A tryptophan, with its broad, flat indole ring, is the most distinctive residue of the site considered here. It lies on a largely helical surface of a DUF1311 domain-containing protein, among hydrophobic, polar and acidic side chains. The binder is a nanobody of 114 residues. All the structures and outcomes that follow are computed; none has been measured.

Target sequence: MPSRLPRIFALTTLAALVCFAPSARAGDDCGDITADLRGLTLKYQRIMAEIGDARRQLAYLPKGQEAVLRAVGRFASLSSSARGERERILQLYRDAVTQECWQFEQANLDHTSDAFARATAGEEETLVGTRRVISGLATVVK

Starting nanobody: QVQLVESGGGLVQAGGSLRLSCAASGSVSRINVMGWYRQAPGKQRELVAAIVPGILEYYADSVKGRFTLSRDNAKNTVYLQMNSLKPEDTAVYYCNVVSGGDYWGQGTQVTVSS

Here is the predicted structure of the unmutated complex.
């Protein structure tokens, strides 16, 4: 039985009928999960900043097929890295849910989840907008 | 303080559907996690599905593709649509909300007959 069974027995005429000692394993990994979330969220933010820098450089891209192909390749690589880090972060949030970490690390999880949610809110717009610009350049370079 | 009102349990034949509801009321502020656990007789409680708002929806492997969470943010309500029910889904289902504290509903019985 998890330690989160009600300390307030007034909610729980049914809980008085229901089993429980708390499980000693809930929350054991939560400190590590939150530390990893912090580190990976910073890495993800850096990749998204690098995409933003690459997008600003498109205004100065030399005309030519080689320059367009390098820009496409760079954005493909950065986009793949961003997606990879996002999936690693999401797996850590799944782990945080299954380990019930919010009861042990609430402030840390609130902080990292707010930072991550803000970072992902801009991701799709940034990547889609960047691909549109690159596609337009590719049609010109023929 | 947060009060949870669960509804939607009952008896259904295998292959059938049920929809569970959990409405959170009272001093509800930031909701960190909302979801459903279940406990069958003689078994440990297991997490079935959860929402971390703005981040993810989680489903246990045993229910993926059959159960769907949805949320009405205006009503602070989460729904669990349960399709293709199996006898193994028979349990008491508990709503759980983490919002400045850890809150649990009283449970609603779901019984799936063969």
């Amino acid at each position: 039985m998890p330690s989160r069974l009600p300390r307030i027995f007034a909610l729980t005429t049914l809980a008085a009928l229901v089993c429980f000692a708390p499980s000693a394993r809930a929350g054991d990994d939560c400190g590590d999960i939150t530390a990893d979330l912090r580190g990976l969220t910073l890495k993800y933010q850096r990749i998204m900043a690098e995409i933003g820098d690459a997008r600003r450089q498109l205004a100065y891209l030399p005309k030519g097929q080689e320059a367009v192909l390098r820009a496409v390749g760079r954005f493909a690589s950065l986009s793949s890295s961003a997606r990879g880090e996002r999936e690693r972060i999401l797996q850590l949030y799944r782990d945080a849910v299954t380990q019930e970490c919010w009861q042990f690390e609430q402030a840390n999880l609130d902080h990292t989840s707010d930072a991550f949610a803000r970072a992902t809110a801009g991701e799709e717009e940034t990547l889609v907008g960047t691909r549109r610009v690159i596609s337009g350049l590719a049609t010109v370079v023929k | 303080q947060v009060q949870l009102v669960e509804s939607g349990g009952g008896l259904v034949q295998a292959g059938g559907s049920l929809r569970l509801s959990c409405a959170a009321s009272g001093s509800v502020s930031r909701i960190n996690v909302m979801g459903w656990y279940r406990q069958a007789p003689g078994k440990q409680r297991e997490l079935v599905a959860a929402i971390v708002p703005g981040i993810l929806e989680y489903y246990a492997d045993s229910v993926k593709g059959r159960f769907t969470l949805s949320r009405d943010n205006a009503k602070n309500t989460v729904y669990l649509q349960m399709n293709s029910l199996k006898p193994e889904d028979t349990a008491v289902y508990y709503c759980n909300v983490v919002s400045g504290g850890d809150y649990w509903g009283q449970g609603t019985q779901v019984t799936v007959s063969s």

Residues are numbered sequentially along each chain, not by an antibody convention. In the starting model, the nanobody's Asn32, Val33 and Val52 gather around that tryptophan, the target's Trp102. The framework also takes part, with Tyr37 and Arg45 engaging the target's Glu100. Each mutant is made from the best design so far, called the current lead, and compared with it.

## Mutant 1: Ser99 to Ala

Ser99, in the nanobody's CDR3 loop, has no consistent contact with the target. Replacing it with Ala makes no appreciable predicted difference, and the starting design remains the current lead. Ala99 only grazes the target's Gln106, while the neighboring Val98 settles against the target's Trp102. The serine hydroxyl appears to contribute little.

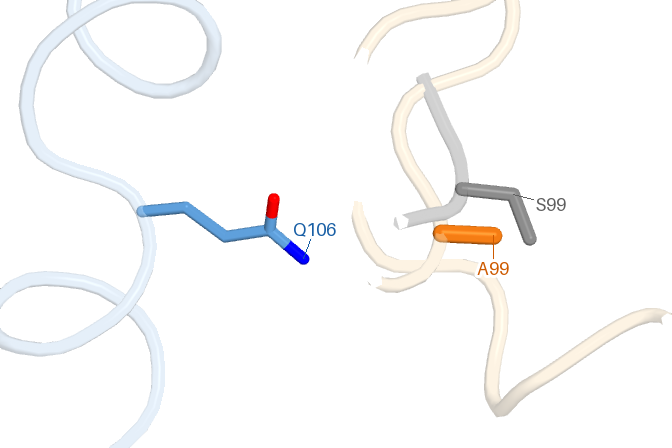
Ser99 to Ala near the target's Gln106, with the old side chain in gray, the new one in orange and target residues in blue. These views use one predicted model apiece and draw its polar contacts as dashes; the text follows the consensus of the predictions, so the two can differ.

## Mutant 2: Arg30 to Ser

Arg30, in CDR1, lies against the target's Asp110 and forms salt bridges with Asp110 and Asp114. Substituting Ser brings a large predicted loss and is not kept. The mutant cannot be placed on the target with confidence, so its contacts are unknown. A short, neutral side chain presumably leaves the acidic patch without the positive partner that helps locate the nanobody.

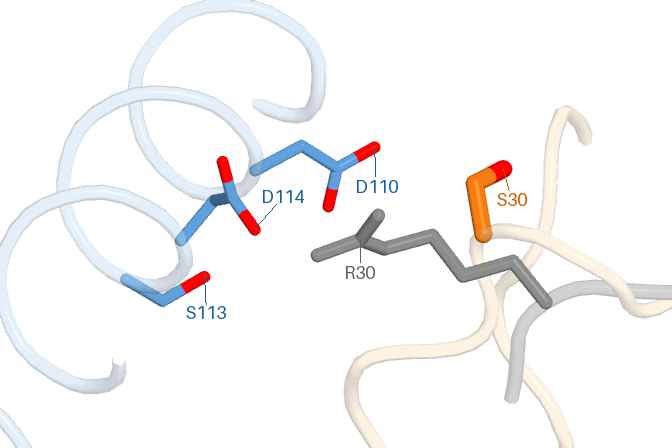
Arg30 to Ser, with the target's Asp110, Ser113 and Asp114.

## Mutant 3: Asn32 to Glu

Asn32, also in CDR1, rests on the target's Trp102 and hydrogen-bonds to Gln106 and Asp110. With Glu here, the prediction is about level with the current lead, which stays. The nanobody, however, binds in a different pose, where Glu32 meets the target's Gly73, Arg74 and Ser77 and forms a salt bridge with Arg74. Repulsion from Asp110 may encourage the move. The tie therefore does not show that the original site accepts Glu.

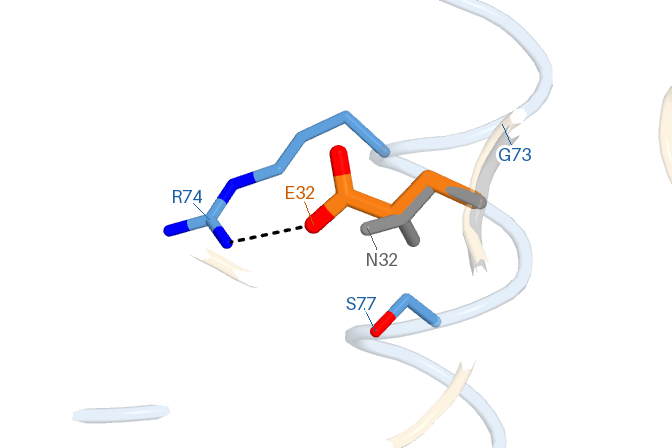
Asn32 to Glu, with the old binder laid onto the new pose beside the target's Gly73, Arg74 and Ser77.

## Mutant 4: Tyr58 to Thr

Tyr58, in CDR2, covers the target's Arg94 and Thr98. The substitution to Thr is neutral in the prediction and is left behind. The pose shifts, and Thr58 contacts the target's Arg94 and Val97. The nanobody's Tyr37 gains a hydrogen bond to the Val97 backbone and its Val98 reaches Trp102, but Arg30 loses its salt bridge to Asp110. These changes may roughly cancel.

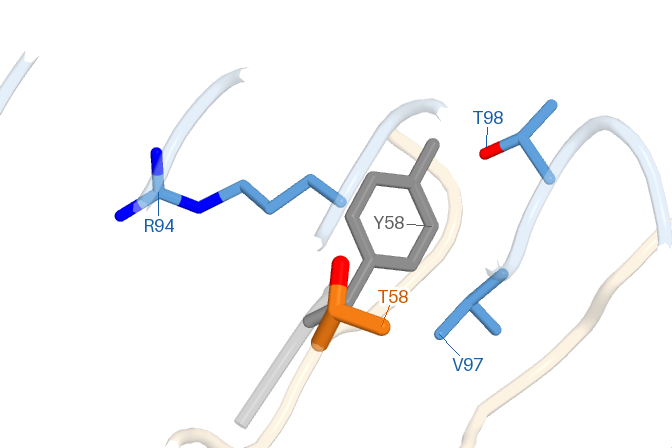
Tyr58 to Thr, with the target's Arg94, Val97 and Thr98.

## Mutant 5: Asp102 to Pro

The nanobody's Asp102, in CDR3, only brushes the target's Gln103. Changing it to Pro gives a predicted gain, and this mutant becomes the current lead. The pose adjusts, yet Pro102 touches Gln103 just as lightly, so its contacts do not explain the result. Proline may stiffen the loop, or removing a negative charge may help against an acidic site.

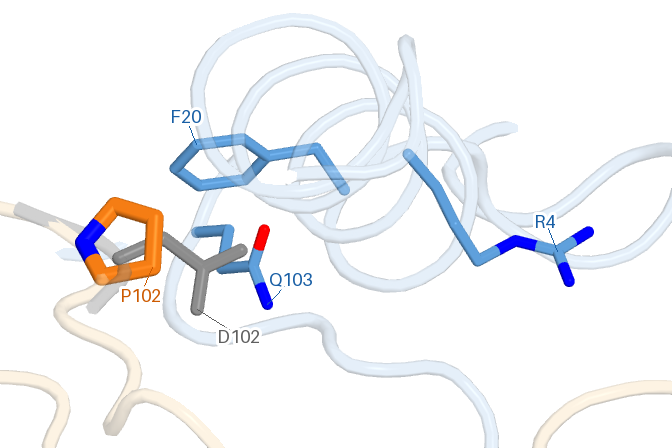
Asp102 to Pro, with the target's Arg4, Phe20 and Gln103.

## Mutant 6: Gly100 to Asn

Gly100, in CDR3, sits at the fringe of the target's Gln106. Asn in its place produces a predicted loss, so Gly is retained. Asn100 makes the same slight contact, and in the shifted pose the backbone of the nanobody's Gly101 even gains a hydrogen bond to Gln106. The contacts offer no clear cause, though the loop may accommodate a side chain of this size poorly.

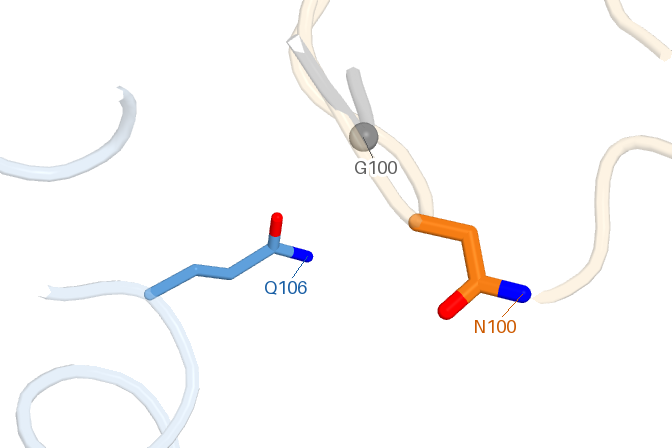
Gly100 to Asn, beside the target's Gln106.

## Mutant 7: Arg30 to Asn

In the current lead, the nanobody's Arg30 still pairs with the target's Asp110 and Asp114, and also hydrogen-bonds to Ser113. A large predicted loss follows its replacement by Asn, and the lead stands. Asn30 finds no steady partner. The nanobody gains contacts with the target's Gln103 and Gln106, but loses the hydrogen bond from Tyr37 to Glu100 and the packing of Leu56 on Leu90. A neutral amide seems to lack the reach and charge that the aspartates call for.

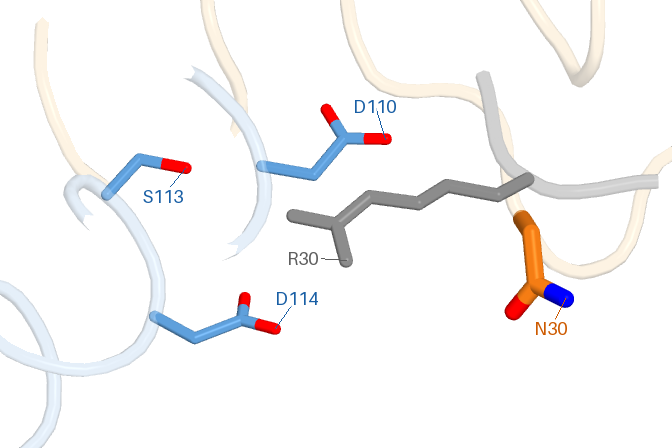
Arg30 to Asn, with the target's Asp110, Ser113 and Asp114.

## Mutant 8: Arg30 to Tyr

Here Tyr replaces the same arginine, the partner of the target's Asp110, Ser113 and Asp114. The predicted loss is again large, and Arg stays. Tyr30 makes no lasting contact, and the nanobody's Tyr37 again loses its hydrogen bond to the target's Glu100. Since small, polar and aromatic replacements all fare poorly, positive charge is probably what matters while Arg30 alone serves this patch.

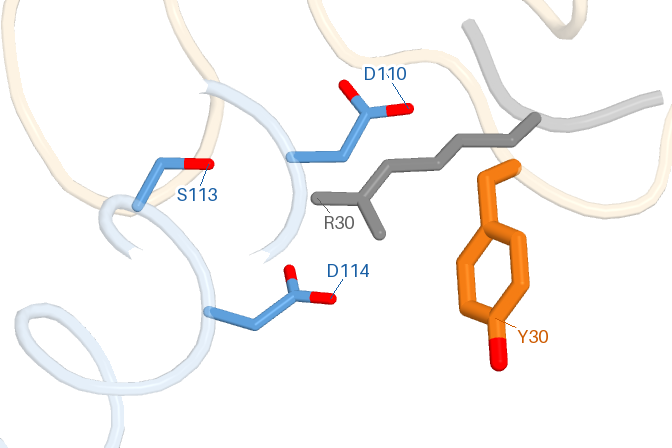
Arg30 to Tyr, with the target's Asp110, Ser113 and Asp114.

## Mutant 9: Asn32 to Arg and Val52 to Ala

Asn32 in CDR1 and Val52 in CDR2 both lean on the target's Trp102, and Asn32 also hydrogen-bonds to Gln106 and Asp110. Substituting Arg and Ala, respectively, results in a large predicted loss; neither is kept. In a shifted pose, Arg32 contacts Trp102 and forms salt bridges with Asp110 and Asp114, while the nanobody's Arg30 lets go of Asp110 and Ser113. Ala52 no longer reaches the tryptophan. Competition between the arginines or poorer cover for the indole could be responsible, but the two effects cannot be separated.

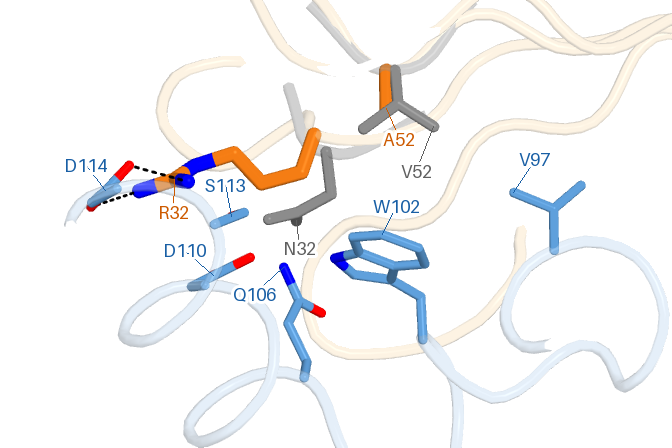
Asn32 to Arg and Val52 to Ala, with the target's Val97, Trp102, Gln106, Asp110, Ser113 and Asp114.

## Mutant 10: Ile31 to Lys and Val98 to Tyr

Ile31, in CDR1, has no regular partner, and Val98, in CDR3, just skims the target's Trp102. Together, Lys31 and Tyr98 yield a predicted gain, and both join Pro102 in the current lead. Lys31 forms a salt bridge with the target's Asp114, and Tyr98 lies against Trp102 and Gln103. As the pose shifts, the backbone at the nanobody's Gly100 and Gly101 hydrogen-bonds to the target's Gln106, and Arg30 withdraws from Asp110 and Ser113. An amine suits the aspartate and an aromatic ring suits the indole, but neither substitution can be credited alone.

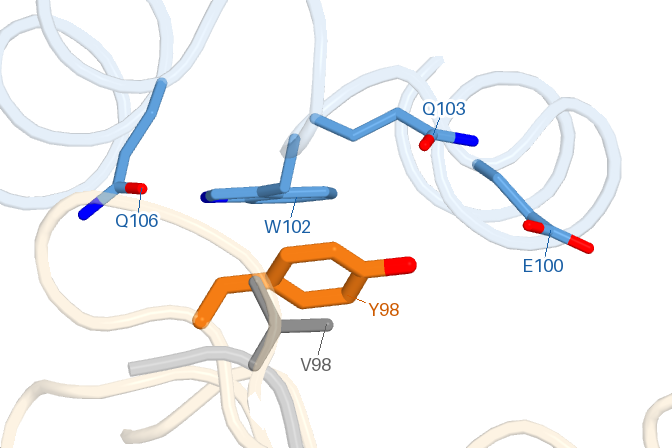
Val98 to Tyr, with the target's Glu100, Trp102, Gln103 and Gln106.

## Mutant 11: Gly54 to Asp and Gly100 to Ser

Gly54, in CDR2, lightly touches the target's Ala117 and Thr120, while Gly100 makes its backbone hydrogen bond to Gln106. Introducing Asp54 and Ser100 leaves the prediction essentially unchanged, and neither is adopted. Asp54 grazes Ala117. Ser100 loses the hydrogen bond, but the backbone of the nanobody's Ser99 forms one to Gln106 instead, which may compensate.

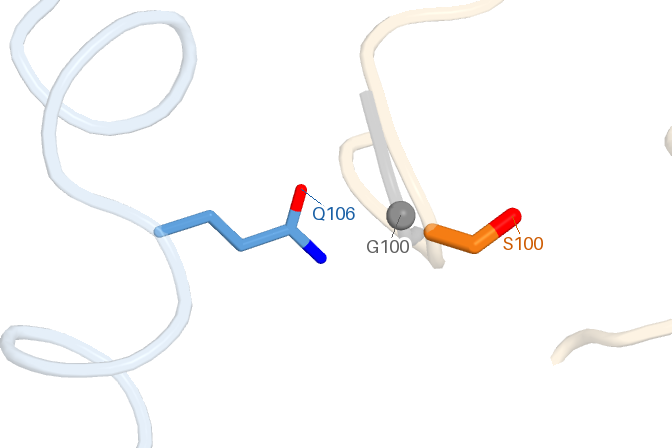
Gly100 to Ser beside the target's Gln106, with the old binder laid onto the new pose.

## Mutant 12: Gly101 to Pro

Gly101, in CDR3, also hydrogen-bonds through its backbone to the target's Gln106. With Pro there is neither a clear predicted gain nor a loss, so the current lead holds. The pose shifts and Pro101 has no steady contact. This particular hydrogen bond thus appears dispensable.

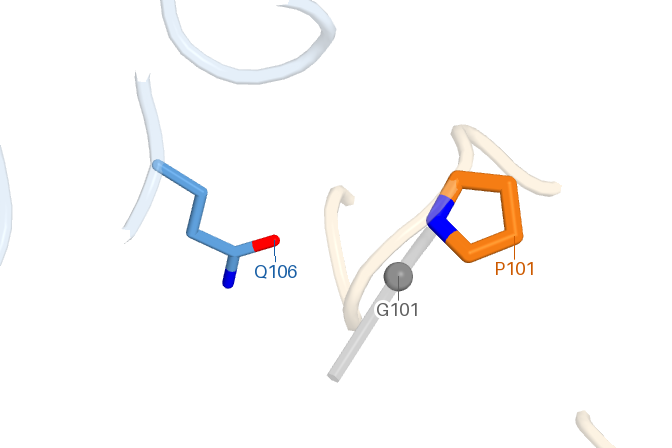
Gly101 to Pro, beside the target's Gln106.

## Mutant 13: Ile55 to Val

Ile55, in CDR2, nestles against the target's Tyr93, Ser113 and Phe116. Shortening it to Val gives a predicted gain, and Val55 enters the current lead. It keeps the same partners, while the nanobody's Leu47 loses contact with the target's Thr98 and Gly100 loses its hydrogen bond to Gln106. The contacts do not account for the improvement. Valine is still branched and hydrophobic, and may simply fit more comfortably beside the aromatic rings.

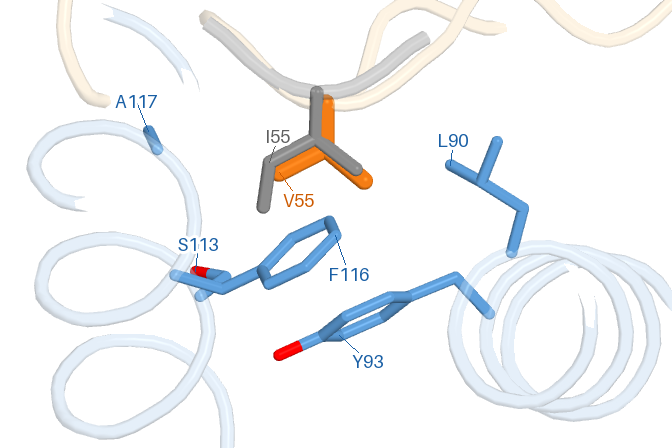
Ile55 to Val, with the target's Leu90, Tyr93, Ser113, Phe116 and Ala117.

## Mutant 14: Val55 to Pro and Tyr98 to Asn

The nanobody's Val55 contacts the target's Tyr93, Ser113 and Phe116, and its Tyr98 covers Trp102 and Gln103. Replacing them with Pro and Asn, respectively, causes a large predicted loss, and both are discarded. No reliable pose emerges. Proline may distort CDR2, and Asn lacks a ring to lay against the tryptophan; either or both could be the cause.

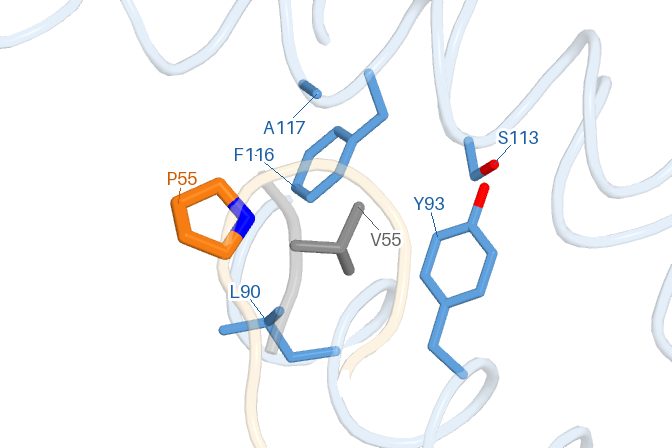
Val55 to Pro, with the mutant laid onto the earlier design's pose beside the target's Leu90, Tyr93, Ser113, Phe116 and Ala117.

## Mutant 15: Arg30 to Ser

In the current lead, the nanobody's Arg30 no longer has a steady contact with the target. This time the substitution to Ser makes little predicted difference, and the lead is retained. Ser30 likewise has no consistent partner, and the nanobody's Leu47 regains the target's Thr98. The contrast with mutant 2 probably arises because Lys31 now supplies the positive charge at the target's Asp114. The cost of a substitution depends on the design that receives it.

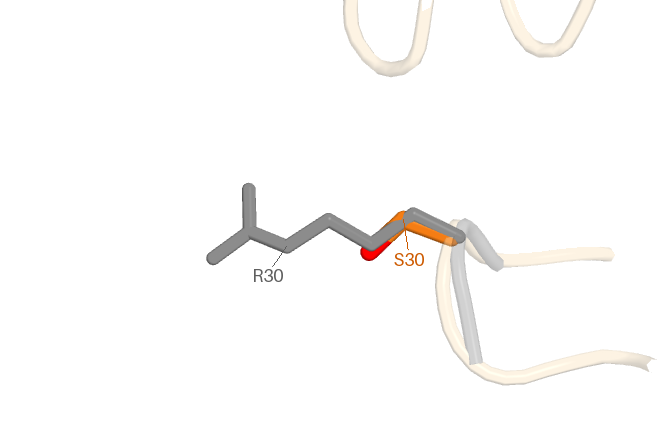
Arg30 to Ser, with the old binder laid onto the new pose and no target residue close enough to be drawn.

## What the target favors

The best design is mutant 13, which carries Ile31 to Lys, Ile55 to Val, Val98 to Tyr and Asp102 to Pro. It represents a large predicted gain over the start, and its interface is modelled with confidence.

Best design: QVQLVESGGGLVQAGGSLRLSCAASGSVSRKNVMGWYRQAPGKQRELVAAIVPGVLEYYADSVKGRFTLSRDNAKNTVYLQMNSLKPEDTAVYYCNVYSGGPYWGQGTQVTVSS

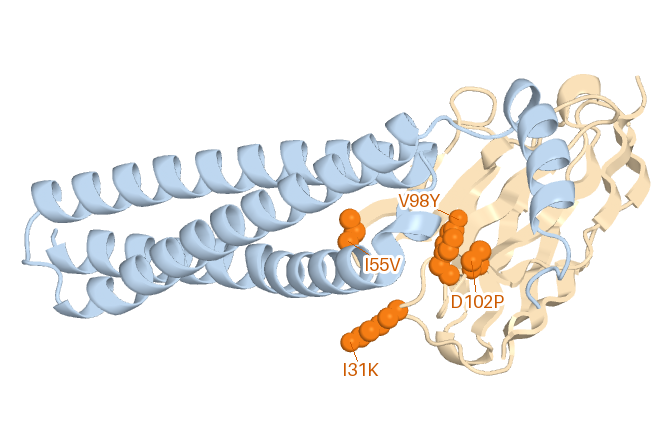
The whole final complex, with the target in pale blue, the nanobody in pale orange and side chains that differ from the start as orange spheres.

The predictions favor hydrophobic cover for the target's Trp102, supplied by the nanobody's Val33, Val52 and Tyr98. They also favor a positive side chain within reach of the target's Asp114, first Arg30 and later Lys31. Against the target's Tyr93 and Phe116, a compact branched residue suits position 55, with Val preferred to Ile. In CDR3, Pro is preferred to Asp at position 102.

The rest of the modelled interface rests on positions that were mostly left unchanged. The nanobody's Leu56 meets the target's Leu90 and Tyr93, Leu47 and Tyr58 meet Val97, and Tyr37 and Arg45 engage Glu100. Position 58 also tolerates Thr, and no single backbone hydrogen bond to the target's Gln106 seems essential.

The predictions argue against leaving the acidic patch without a positive partner, and against Asn at nanobody position 100. They also disfavor Arg32 combined with Ala52, and Pro55 combined with Asn98, while Glu32 risks sending the nanobody into another pose.